Mutating a minibinder against a DUF3617 family protein

The target is a DUF3617 family protein from a Comamonadaceae bacterium.

Target sequence: MHRQSIGLVGGLRKACEERCLRSALILAALVCSSAASAADKLILPIAPVLAQPATQRALGGTPVQFGMRADAARTAAPVGSTVHARSWARPYDRSGLGGTQLPDGRLVPMTTEQTCNLALRYTLGDLVEEARNRGGKAVVDIVSFTDEVEMNSETSFECVPGRASSTVTLRGRAAEAVPAR

Starting minibinder: DFKEELKEVKEESKLLDYDKEEFEEALLDIASNYAFKNSKEAKEFLKKSKENPEKLMEYFEEVIQ

All structures and effects described here come from a structure prediction model, and real binding may differ.

The first candidate carries D29V, in the binder's second helix. D29 lies against the target's G162 and hydrogen bonds to the backbone of R163 and A164. The mutation is predicted to impair binding, and the starting design stays. The model can no longer place the binder reliably. A carboxylate is a good partner for the exposed backbone NH groups of a loop, and valine probably covers them without satisfying them.

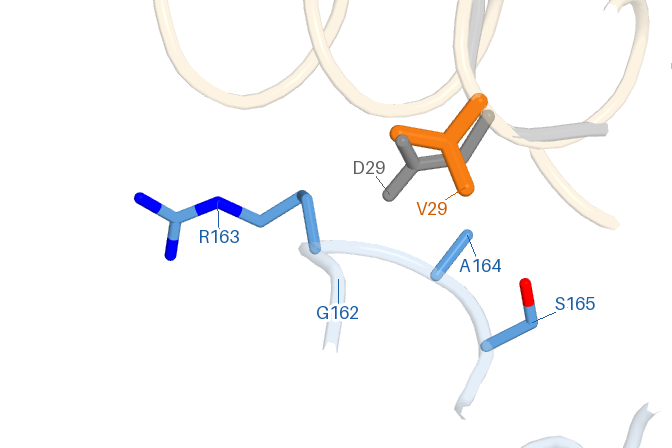
D29V laid onto the starting pose near target G162, R163, A164 and S165, with the old side chain in gray, the new one in orange and target residues in blue. Throughout, dashed lines are the polar contacts of just the one model drawn; some don't hold up in repeat predictions, and the text doesn't count them.

Next comes E5M+E24K+F36Y. E5, in the first helix, hydrogen bonds to target W88 and forms a salt bridge with R90. In the second helix, E24 has no lasting contact with the target, and F36 rests against its R86. This candidate ranks about level with the starting design and is not kept. M5 still touches R90 but gives up the polar contacts, K24 stays out of the interface, and Y36 lies where the phenylalanine did. Either the polar contacts of E5 are worth little, or the other mutations offset their loss.

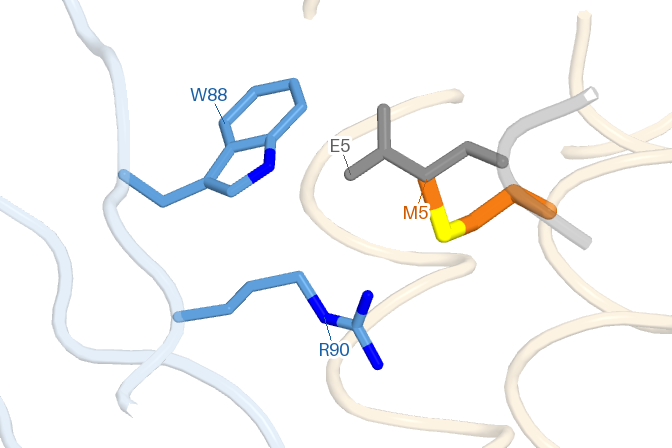
E5M, with target W88 and R90.

In L16R+Y18W+F36Y, two mutations fall near target Y92, which L16 touches from the end of the first helix and Y18 hydrogen bonds to from the following loop. F36, again, leans on target R86. The combination is expected to enhance affinity and becomes the best design so far. The binder shifts: R16 stays against Y92 and Y36 against R86, while W18 now meets target R163 and A164. Binder A26 also reaches A164, although D29 and K37 each lose a hydrogen bond to the target backbone. An indole offers a broad face to an arginine, so W18 is a plausible source of the gain, but its effect cannot be separated from the others.

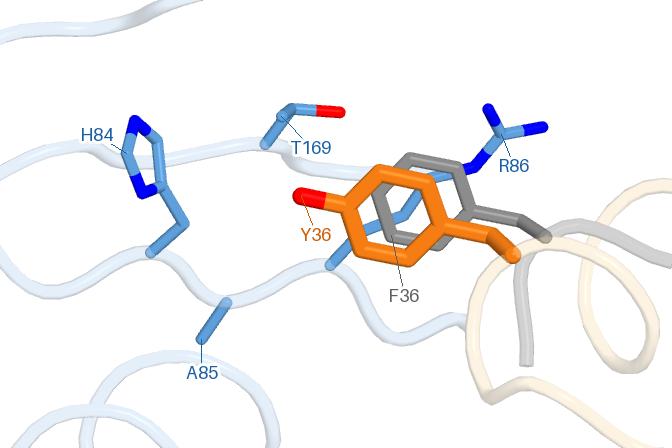
F36Y, with target H84, A85, R86 and T169.

E8K reverses a charge in the first helix, where E8 forms a salt bridge with target R90. It scores below the best design so far and is dropped. K8 hardly reaches R90, and binder E5 loses its hydrogen bond to W88. The likely cost is exchanging an attraction for a like charge beside the arginine.

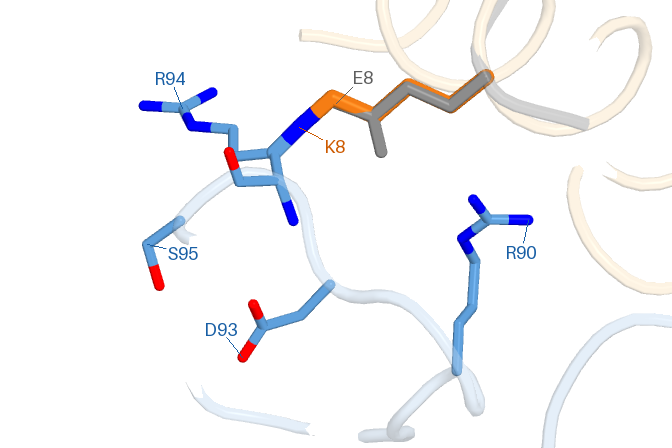
E8K, with the old binder laid onto the new pose and target R90, D93, R94 and S95 drawn.

K37E makes the opposite swap in the second helix. K37 lies along target W88 and pairs with D126. This candidate is predicted to bind worse, so the lysine stays. E37 keeps the contact with W88 but cannot pair with an aspartate, and the binder settles differently. D29 gains hydrogen bonds to target A164 and S165, while the first helix loses the contacts of E5 with W88, E8 with R90 and R16 with Y92. The salt bridge to D126 may therefore help position the whole binder.

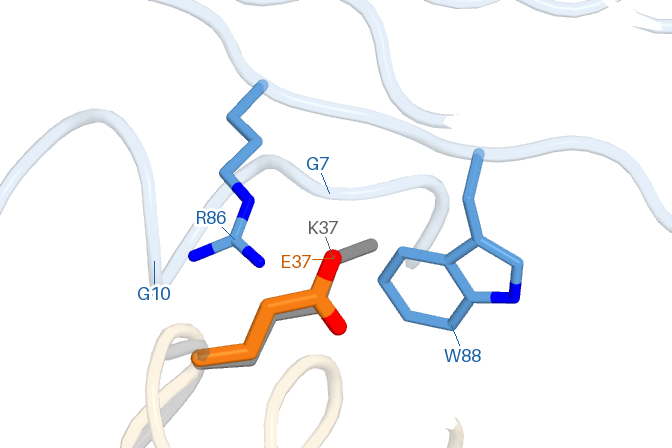
K37E, with the old binder laid onto the new pose and target G7, G10, R86 and W88 drawn.

L15G+A26V+N33D touches both helices. L15 only grazes target L107, A26 sits against R163 and A164, and N33 hydrogen bonds to R86 while resting on W88. The candidate ranks far worse and is set aside. With no trustworthy placement to inspect, each mutation is suspect: glycine can weaken the first helix, valine may crowd the target loop, and aspartate lacks the hydrogen bond donor of the asparagine amide.

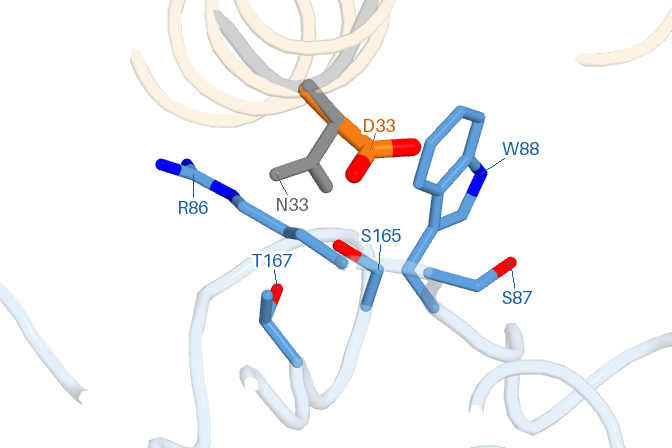
N33D laid onto the earlier pose, with target R86, S87, W88, S165 and T167.

A26G, on its own, removes the methyl group that meets target R163 and A164. It is predicted to improve binding, and this becomes the best design so far. G26 makes only faint contact with those residues, but D29 recovers its hydrogen bond to the A164 backbone, while binder R16 leaves Y92. Glycine usually costs a helix some stability. Here it probably lets the second helix sit closer to the target loop, which would also fit the poor showing of the candidate with valine at this position.

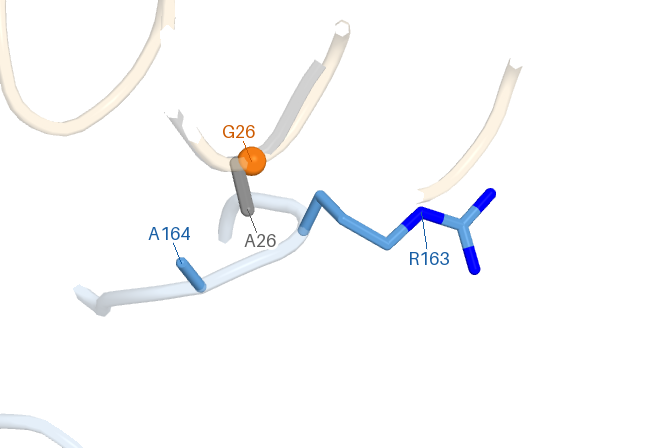
A26G, with target R163 and A164.

E22K+N33F alters two polar residues of the second helix. E22 forms a salt bridge with target R163, and N33 now hydrogen bonds to R86, S165 and T167 from its place beside W88. The pair is expected to reduce affinity sharply and is discarded. The model finds no convincing arrangement for the complex. Lysine would face a like charge, and phenylalanine would put a ring among polar groups it cannot hydrogen bond to as the amide does. Either could be enough.

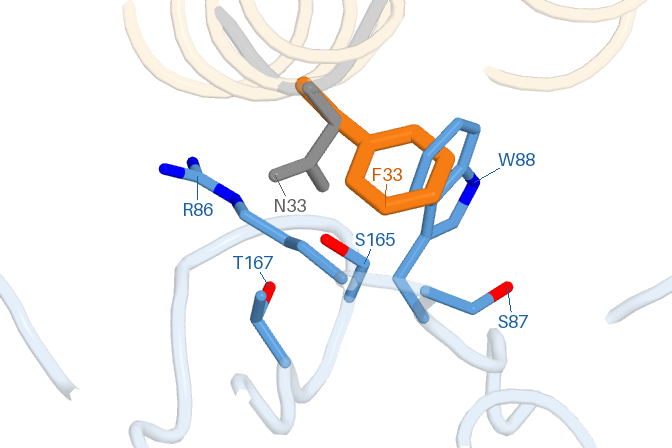
N33F laid onto the earlier pose, with target R86, S87, W88, S165 and T167.

The next candidate is E5L+D29N+Y36F. E5 hydrogen bonds to target W88 and touches R90, Y36 lies against R86, and D29 binds the backbone of R163, A164 and S165 as well as the serine's side chain. It scores far below the best design so far, which is retained. The binder's position becomes uncertain. F36 and a nonpolar residue at position 5 have both been tolerated before, so suspicion falls on D29N, though it is not tested alone. Asparagine keeps the shape of aspartate but loses the charge and trades an accepting oxygen for a donor, probably a poor match for backbone NH groups.

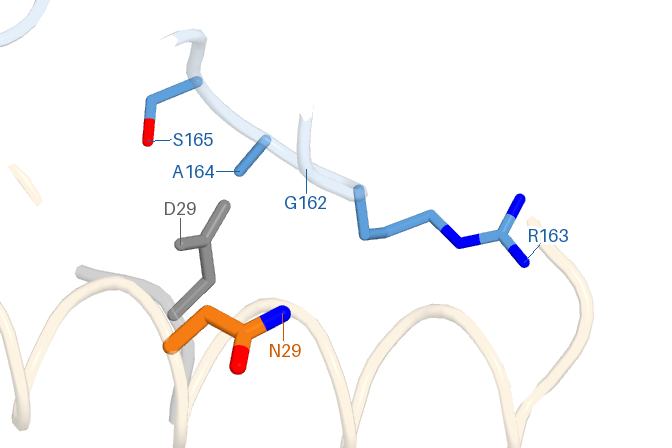
D29N laid onto the earlier pose, with target G162, R163, A164 and S165.

N33Q+S39N lengthens the amide that hydrogen bonds to target R86, S165 and T167 beside W88, and replaces a loop serine that makes no persistent target contact. This candidate is predicted to bind better, and both mutations are carried forward. Q33 keeps the same partners, and N39 remains clear of the target. Elsewhere D29 settles against A164, K37 regains its hydrogen bond to the R86 backbone, and E5 loses its bond to W88. The longer amide may preserve the network while letting the helix seat more comfortably, although a contribution from N39 cannot be excluded.

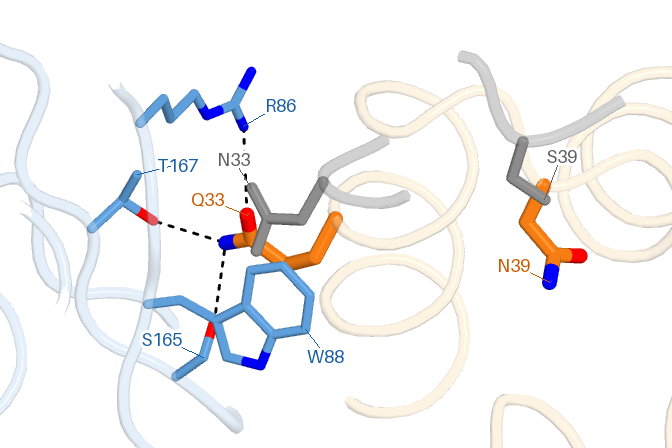
N33Q+S39N, with target R86, W88, S165 and T167.

With V9T+D29R+Q33R, the residues replaced are V9, which just brushes target R90 and A164, D29, which holds the backbone from R163 to S165, and Q33, which bonds to R86, S165 and T167. Binding is predicted to be badly impaired, and nothing is kept. No dependable model of the complex emerges. The likeliest explanation is that two long cations replace hydrogen bond acceptors on a surface that already carries R86 and R163.

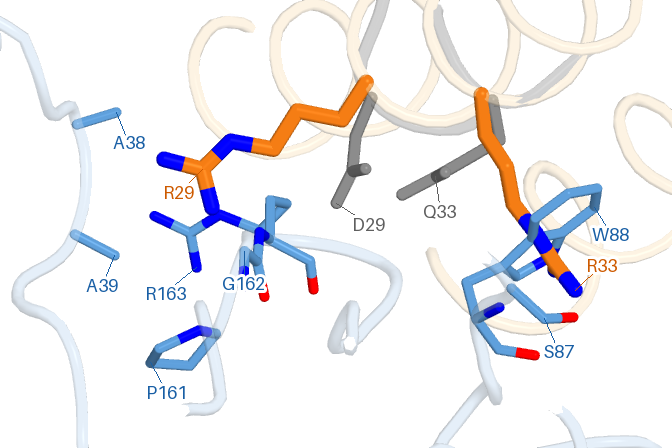
D29R+Q33R laid onto the earlier pose, with target A38, A39, S87, W88, P161, G162 and R163.

E5A+E21V+E22R removes three glutamates from the binder. E5 pairs with target R90 and E22 with R163, while E21 has no regular partner on the target. The candidate ranks much worse than the best design so far and is dropped. Its binding mode is unresolved, so the cause is a matter of inference. The E5 salt bridge has been given up before without evident harm, which points toward the new arginine at position 22 facing the target's R163.

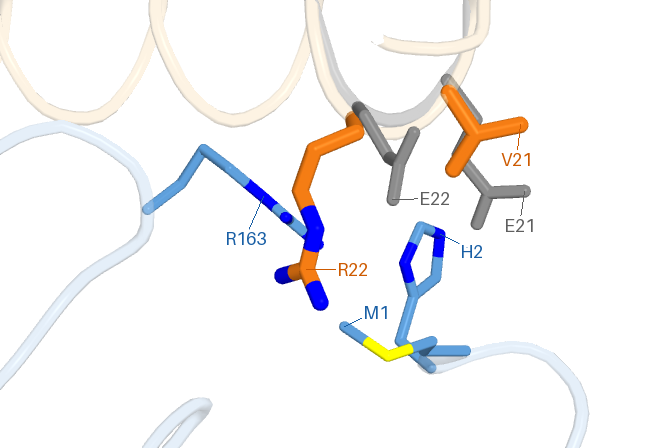
E22R and E21V laid onto the earlier pose, with target M1, H2 and R163.

L15K+E22D puts a charge in place of L15, which now rests on target Y92, and shortens the acid that pairs with R163. A large reduction in affinity is expected, and the best design so far is unchanged. The model cannot settle on a placement here either. Aspartate may be too short to reach R163, in which case charge alone is insufficient at position 22, but losing the leucine against Y92 could equally be responsible.

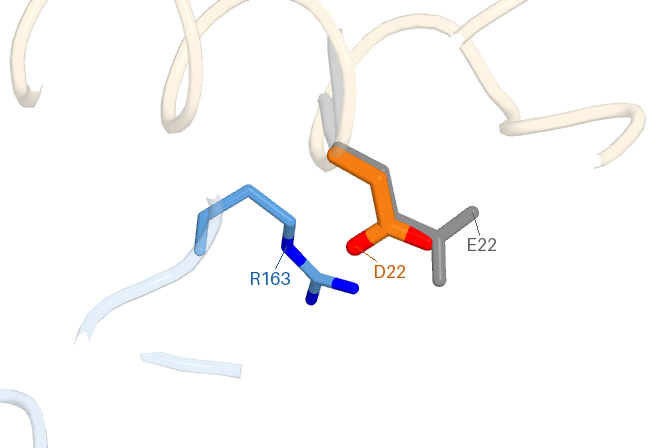
E22D laid onto the earlier pose, with target R163.

In E5Y+E12V+Q33S, E5 and E12 both start out in salt bridges with target R90, E12 also touches Y92, and Q33 bonds to R86, S165 and T167. This candidate is predicted to bind far worse and is not carried forward. It yields no reliable complex. Two acidic partners of R90 disappear together, and serine is probably too short to span the glutamine's network, so the damage may come from either helix.

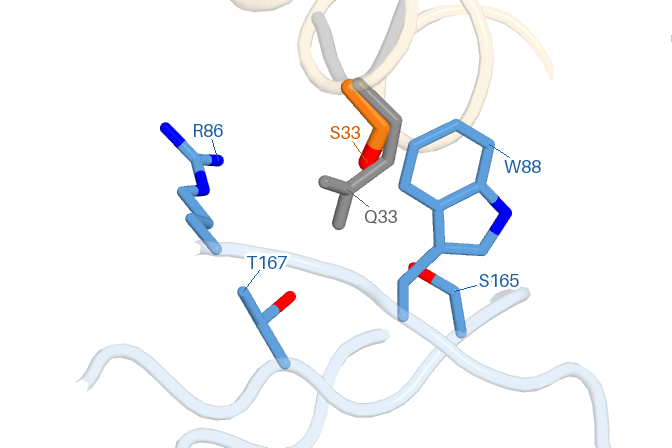
Q33S laid onto the earlier pose, with target R86, W88, S165 and T167.

E5M+Y34M introduces a methionine into each helix. E5 pairs with target R90, and Y34 lies against W88. The candidate scores above the best design so far, and both mutations are kept. M5 now rests on W88, while M34 only skims it. The first helix also gains contacts: E4 pairs with target R94, E8 pairs with R90, and R16 meets P109. E5M brought no net gain in the earlier candidate that still had Y34, so the smaller residue at 34 may make room for M5 at the tryptophan. The intervening mutations could matter too, and neither methionine is tested alone.

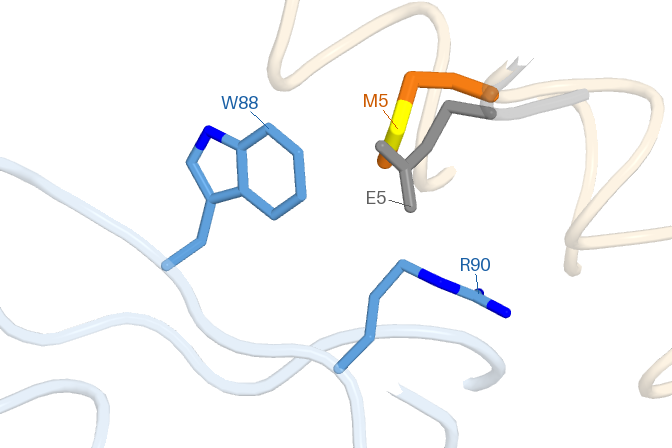
E5M, with the old binder laid onto the new pose and target W88 and R90 drawn.

That candidate is the best overall. It carries E5M+L16R+Y18W+A26G+N33Q+Y34M+F36Y+S39N, has a confidently modelled interface, and is predicted to bind far better than the starting design.

Final sequence: DFKEMLKEVKEESKLRDWDKEEFEEGLLDIASQMAYKNNKEAKEFLKKSKENPEKLMEYFEEVIQ

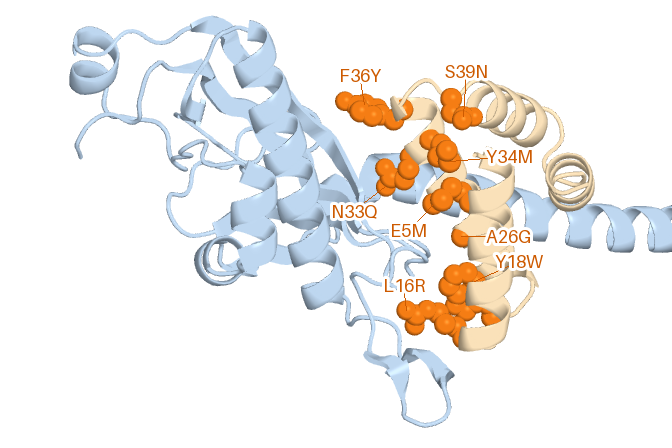
The final complex, with the target in pale blue, the binder in pale orange and the side chains that differ from the start as orange spheres.

The predictions favor a binder whose second helix fits closely against the target's R163 to S165 loop. That calls for aspartate at binder position 29 to accept hydrogen bonds from the backbone, and glycine at 26, apparently to leave room. At 33 they favor an amide, with glutamine in the best design, to link target R86, S165 and T167. Every candidate that replaces D29 or removes that amide fares worse, although only D29V isolates the effect.

The favored charges complement the target's: binder E4, E8 and E12 toward R90 and R94, E22 and E25 toward R163, and K37 toward D126. Around them, the best design lays M5 and I30 on target W88, L15 on Y92 and P109, W18 on R163 and Y36 on R86, though their individual contributions are unknown. The clearest things to avoid are charge reversals at 8 and 37 and a nonpolar residue at 29. On the weaker evidence of combined mutations, the predictions also argue against a basic or shortened side chain at 22, added bulk at 26, and giving up the leucine at 15.